# Minibinder variants against NEURL4

The target is human Neuralized-like protein 4 (NEURL4).

Target sequence: TLEFLENHGKNILLSNGNRTATRVASYNQGIVVINQPLVPQLLVQVRIDFLNRQWTSSLVLGVITCAPERLNFPASACALKRAAWLLRGRGVFHNGLKICEKFGPNLDTCPEGTILGLRLDSSGGLHLHVNGVDQGVAVPDVPQPCHALVDLYGQCEQVTIVNP

Starting binder sequence: SDALRLLFEARRIIEEGGDPEEALKKAKEAFELFIKEGNLEFAAFTAVVIVELLKKLGKDPEEIKKWIEIAIELAEKAGNKLLVRIARKLEKE

Predicted complex (target, then binder):
């Protein structure tokens, strides 16, 4: 069963059998990682449960290619300088560098109830799904194994893993 | 949920330097709702917030001790080792 790993950002409290992550303080320290690596048949989906529009930026979604169980997470996902491929706003980032200005929808404007999904295709391409709709390949060749990552940043205060 | 909104409101009051009595009221309301929902982890975390507010307000040491014990008990029942450590540290301070 998909769960968030116990190794997570310092401001995260896990609940609901570790399927719900809540950022309970500040605006950062909210990185969570899915416990199983992505494989082509696996669609990892999270629902945005709670937003605070006080901040202008929202969650970051992506993958890490290093072992997550004992990794020391920085305050935000965008500070990951190794082994990270991230979707932030409309952009795609690799190890802290923007590699695509505009890929899909703006994550900073997704409302509560939005279901965001990540999966790998058979060629190692990373796909974003929004409310069940495949947005296409964000990253064409992600090294495996990799794990899905969500950073509950800024606006985003709670997400829950949902089954497809 | 309503419990989470109340907890976040209390947190914002604390972070913004607002009235700690208002924050305490909201935190206690959130605690009761988390208990009704069976959400032991958030009930334990909210109890920790309540202790911190009671200490800041200079409230009765016996009330503070009672809430520390509540936080420890709930954290242990939830099986959350980090929350147990946080709650037990409050006893030493």
């Amino acid at each position: 069963t998909l769960e968030f790993l116990e190794n997570h950002g310092k401001n995260i409290l896990l609940s609901n059998g570790n399927r719900t992550a809540t950022r309970v303080a500040s605006y950062n320290q909210g990185i969570v990682v899915i416990n199983q690596p992505l494989v082509p048949q696996l669609l990892v989906q999270v629902r945005i449960d709670f937003l605070n529009r006080q901040w202008t930026s929202s969650l970051v979604l992506g993958v890490i290619t290093c072992a997550p169980e004992r990794l020391n997470f920085p305050a935000s996902a965008c500070a990951l300088k190794r082994a990270a491929w991230l979707l932030r706003g409309r952009g795609v980032f690799h190890n802290g560098l923007k590699i695509c200005e505009k890929f899909g929808p703006n994550l900073d404007t997704c409302p509560e109830g939005t279901i965001l999904g990540l999966r790998l295709d058979s060629s190692g391409g990373l796909h974003l799904h929004v409310n069940g709709v495949d947005q296409g390949v964000a990253v064409p060749d992600v090294p495996q194994p990799c794990h899905a990552l969500v950073d509950l940043y800024g606006q985003c205060e709670q997400v829950t893993i949902v089954n497809p | 949920s309503d419990a989470l909104r109340l907890l976040f409101e209390a947190r914002r009051i604390i972070e913004e330097g607002g009235d700690p009595e208002e924050a305490l009221k909201k935190a206690k309301e959130a605690f009761e709702l988390f208990i009704k929902e069976g959400n032991l982890e958030f009930a334990a975390f909210t109890a920790v917030v309540i202790v911190e507010l009671l200490k800041k307000l200079g409230k009765d040491p016996e009330e503070i001790k009672k809430w520390i014990e509540i936080a420890i008990e709930l954290a242990e029942k939830a099986g959350n080792k980090l929350l147990v450590r946080i709650a037990r540290k409050l006893e030493k301070e």

Every structure and every effect on binding described here is a computational prediction, not a measurement.

## 1. L7F/T46A/V48A

Q: If I introduce L7F/T46A/V48A into the starting binder, does binding go down?

A: No, predicted binding stays equally poor. The variant adds an aromatic ring to helix 1 and shortens two side chains in helix 3, but neither it nor the starting binder can be placed reliably on the target. The starting binder remains the working design.

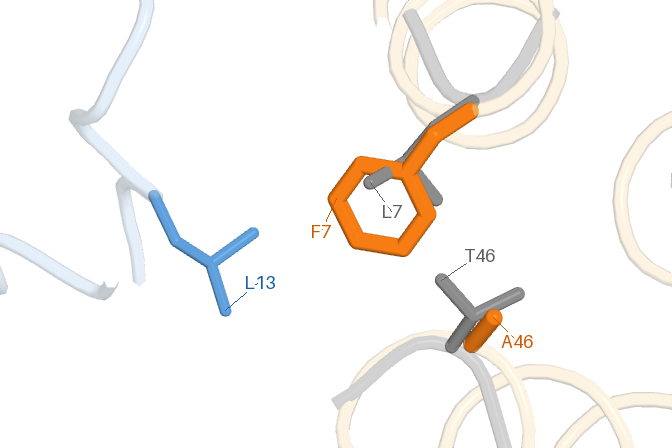
L7F and T46A near target Leu13, with the old binder overlaid on the new pose, old side chains gray, new ones orange and target residues blue. The close-ups each come from a single predicted structure, whose polar contacts are dashed; the text follows the consensus of the predictions, so the two can differ.

## 2. L7F/L83F

Q: Would L7F/L83F be considered an affinity-maturing change?

A: No, predicted affinity stays flat. Replacing leucines in helices 1 and 5 with phenylalanine still yields no convincing binding arrangement, so neither mutation is kept.

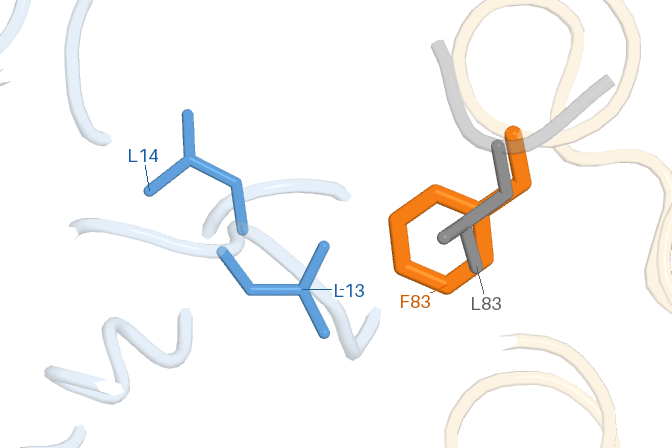
L83F near target Leu13 and Leu14, with the old binder overlaid on the new pose.

## 3. L7F/N39D

Q: Is this binder improved by L7F/N39D?

A: It appears so, and this becomes the working design. The binder now adopts a defined pose, with Phe7 on helix 1 resting against Val24, a hydrophobic residue in a target loop. Asp39, in a binder loop, makes no lasting contact. Since L7F brings no gain in the earlier combinations, Asp39 may contribute, though the contacts do not show how.

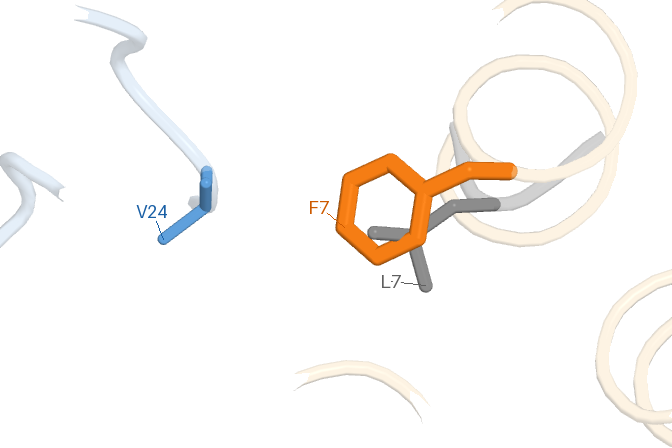
L7F beside target Val24.

## 4. R11Q/D39N

Q: If I introduce R11Q/D39N, does binding go down?

A: Yes, predicted binding drops. Binder Arg11, on helix 1, lies against target Val24 and Ala25 and hydrogen-bonds to the Val24 backbone, whereas the variant has no reliable pose. Glutamine may be too short for this role, but the reversal at position 39 could also be responsible. The working design stands.

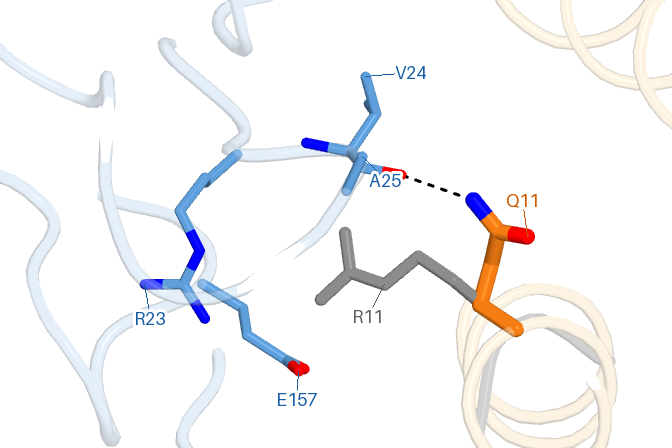
R11Q with target Arg23, Val24, Ala25 and Glu157.

## 5. D39N/F45W

Q: Would D39N/F45W count as affinity-maturing?

A: No, it erodes predicted affinity and is dropped. Binder Phe45, on helix 3, sits against target Val24, and after the mutations the binder's placement becomes uncertain. Tryptophan may be too bulky here, although its effect cannot be separated from that of D39N.

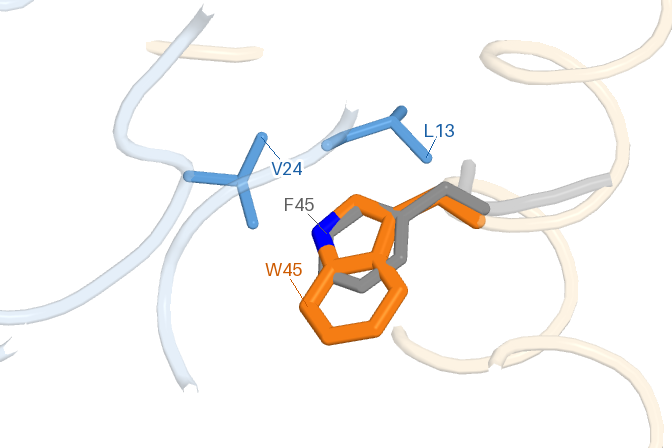
F45W with target Leu13 and Val24.

## 6. R12Y/D39N

Q: Is the binder improved by R12Y/D39N?

A: It appears not; predicted binding worsens. Binder Arg12, on helix 1, forms a salt bridge with target Glu157 that neutral tyrosine cannot make, and the variant finds no dependable pose. The lost charge pair is a plausible cause, with D39N again complicating the reading. Neither mutation is kept.

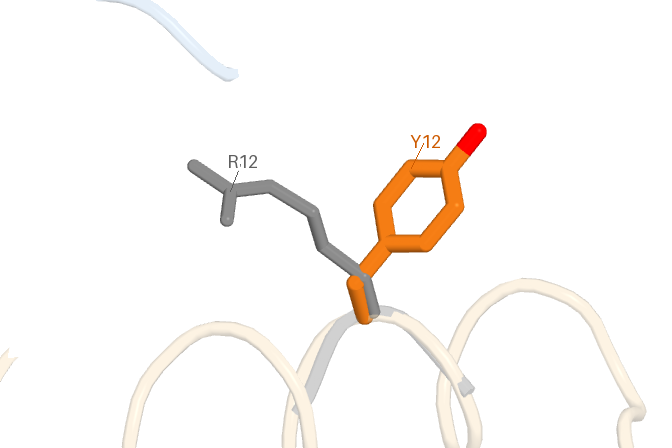
R12Y, with the old binder overlaid on the new pose and no target residue near enough to draw.

## 7. D39N/F45Y

Q: So if I introduce D39N/F45Y, does binding go down?

A: No, it is predicted to go up, and both mutations enter the working design. Where binder Phe45 meets only target Val24, Tyr45 also reaches Leu13 on a target strand. Tyrosine keeps the ring and extends it with a hydroxyl, which may help it span this patch. Binder position 39 has no persistent contact in either form, making Tyr45 the likelier source of the gain.

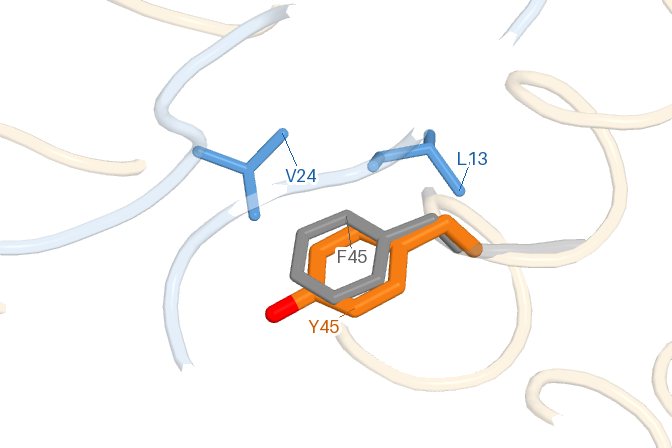
F45Y with target Leu13 and Val24.

## 8. E15L/Y45F

Q: Would E15L/Y45F be considered an affinity-maturing change?

A: No, it erodes modelled affinity. On helix 1, Glu15 hydrogen-bonds to the backbone of target Ser26, while Leu15 instead lies against target Phe50 and Asn52. Binder Phe45 keeps target Val24 but loses Leu13.

The pose also shifts. Binder Phe8 moves from target Glu157 to Gln158, and binder Phe7 leaves Val24. Binder Arg11 trades its Val24 backbone bond for contact with Phe50 and a salt bridge to Glu157. The new contacts apparently fail to offset the losses, and the working design stands.

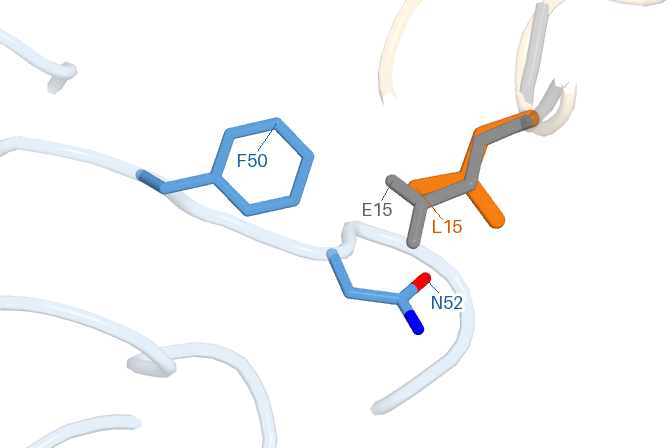
E15L with target Phe50 and Asn52, the old binder overlaid on the new pose.

## 9. Y45L

Q: Is the binder improved by Y45L?

A: It appears not; predicted binding worsens sharply. This mutation alone removes the ring covering target Leu13 and Val24 and leaves the binder without a credible pose. Hydrophobicity seems insufficient here, perhaps because leucine lacks the reach and flat face of tyrosine. Tyr45 stays.

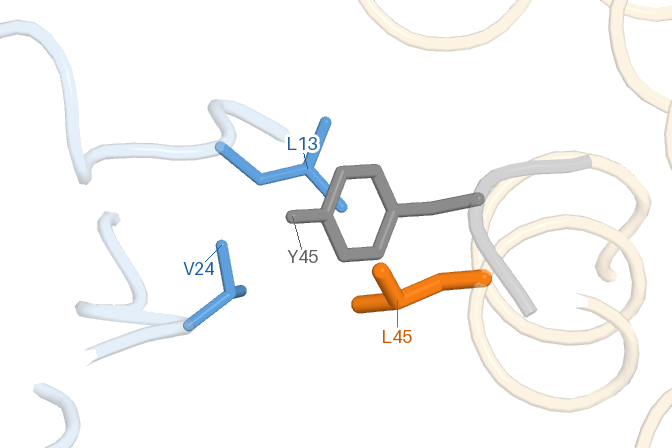
Y45L with target Leu13 and Val24.

## 10. Y45F/V49L

Q: If I introduce Y45F/V49L, does binding go down?

A: Yes, it is predicted to drop. Binder Phe45 still touches target Leu13 and Val24, and position 49, also on helix 3, has no stable contact before or after. The contacts do not explain the decline, and the variant is set aside.

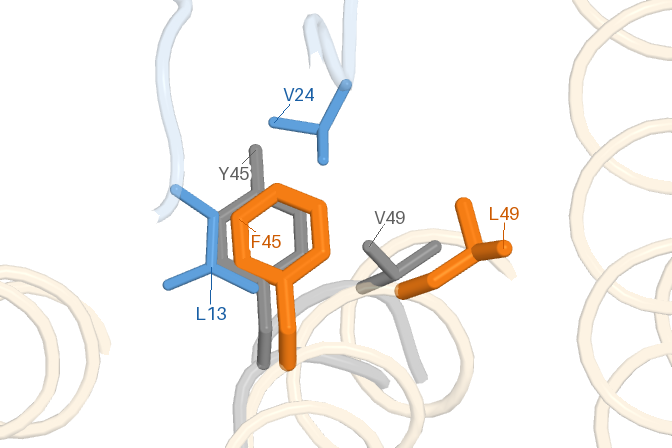
Y45F and V49L with target Leu13 and Val24.

## 11. Y45F/K81E

Q: Would Y45F/K81E count as affinity-maturing?

A: No, computed affinity falls, so the working design stands. Binder Phe45 again retains target Leu13 and Val24, while neither Lys81 nor Glu81 on helix 5 consistently engages the target. Every variant carrying Y45F fares worse, suggesting that the hydroxyl matters, although none tests that mutation alone.

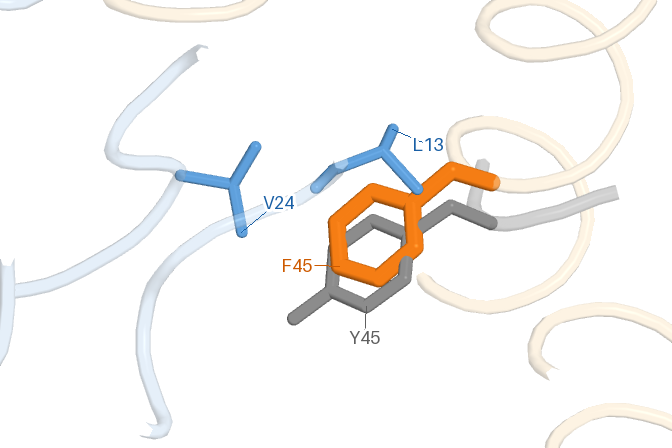
Y45F with target Leu13 and Val24.

## 12. L4F/E16R/L82W

Q: Is the binder improved by L4F/E16R/L82W?

A: It appears so, by a large predicted margin, and this becomes the working design. On helix 1, Phe4 keeps the leucine's contact with target Phe50 and adds Gln158. Binder Arg16 hydrogen-bonds to target Gln54, which the shorter Glu16 only grazes. On helix 5, position 82 goes from brushing target His8 to brushing Leu13 and Val24.

Binder Arg11 moves its backbone hydrogen bond from target Val24 to Arg23, nearing that residue's positive charge, and settles against Val24. Binder Phe7 loses Val24, and binder Glu15 loses its bond to Ser26. Greater reach along helix 1 may explain the gain, but no single mutation can be credited.

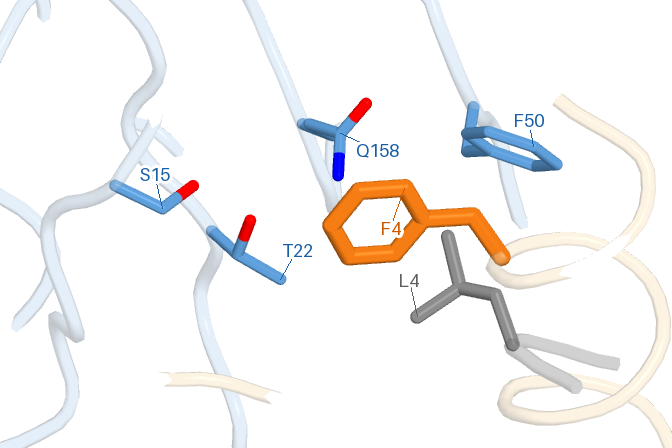
L4F with target Ser15, Thr22, Phe50 and Gln158.

## 13. R11V

Q: If I introduce R11V, does binding go down?

A: Yes, predicted binding drops steeply. Binder Arg11 hydrogen-bonds to the backbone of target Arg23 and Ser26, lies along Val24 and Ala25, and forms a salt bridge with Glu157. Short, nonpolar valine merely skims Val24.

Elsewhere, binder Phe4 loses target Gln158 and binder Glu41 loses target Ser15. Contacts gained by binder Phe7, Arg12 and Glu15 apparently cannot compensate, so Arg11 stays.

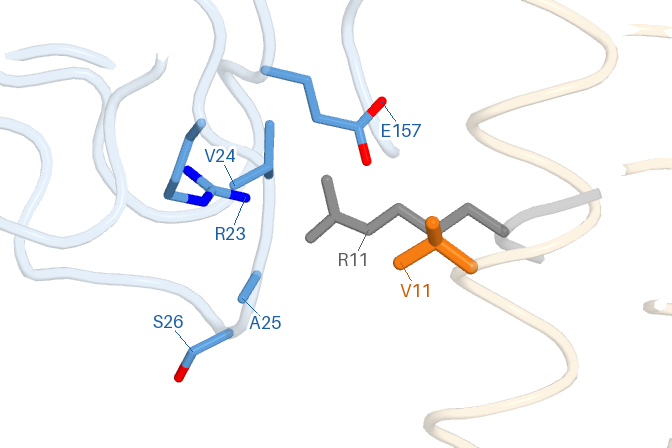
R11V with target Arg23, Val24, Ala25, Ser26 and Glu157.

## 14. R11T/N39Y

Q: Would R11T/N39Y be considered an affinity-maturing change?

A: No, it greatly erodes predicted affinity and is dropped. Binder Thr11 holds none of the arginine's contacts, and Tyr39 loses the asparagine's faint touch on target Ser15. Binder Phe4, Glu41 and Phe42 also lose packing, although binder Arg5 gains target Phe50 and Glu112, and binder Arg12 bonds to the target's Leu51 backbone. Given the R11V result, losing arginine is probably the main cause; a short polar side chain seems no substitute either.

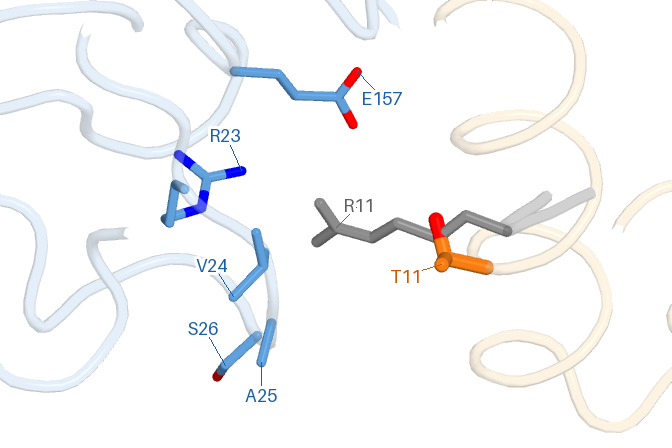
R11T with target Arg23, Val24, Ala25, Ser26 and Glu157.

## What NEURL4 wants from a binder

The best design is variant 12, which differs from the start by L4F/L7F/E16R/F45Y/L82W. It is predicted to bind far better, with a confidently modelled interface.

Final binder sequence: SDAFRLFFEARRIIERGGDPEEALKKAKEAFELFIKEGNLEFAAYTAVVIVELLKKLGKDPEEIKKWIEIAIELAEKAGNKWLVRIARKLEKE

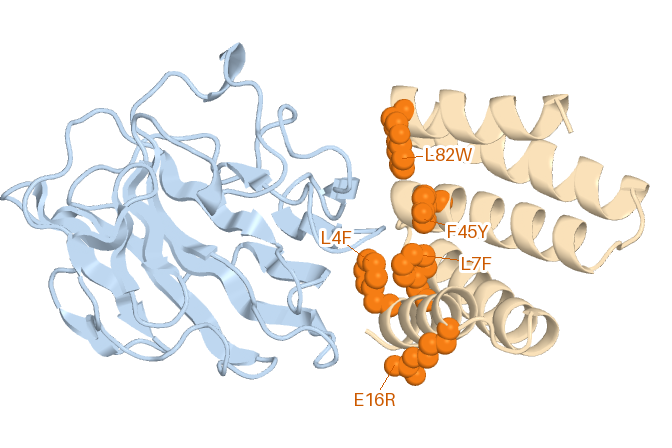
The final complex, with the target pale blue, the binder pale orange and side chains that differ from the start as orange spheres.

On binder helix 1, the predictions favor arginine at position 11, long enough to lie along the target's Val24 loop while bonding to backbone and pairing with Glu157. The best design also sets Phe4 and Phe8 against target Phe50, pairs Arg12 with target Glu157, and extends Arg16 to target Gln54, though none of these is tested alone.

On helix 3, they favor tyrosine at position 45, spanning target Leu13 and Val24. Binder Glu41, Phe42 and, from helix 5, Leu83 complete the packing around Leu13.

The predictions argue most strongly against short side chains at binder position 11 and leucine at 45. With less certainty, because the mutations come in combinations, they also disfavor phenylalanine or tryptophan at 45, tyrosine at 12 and leucine at 15.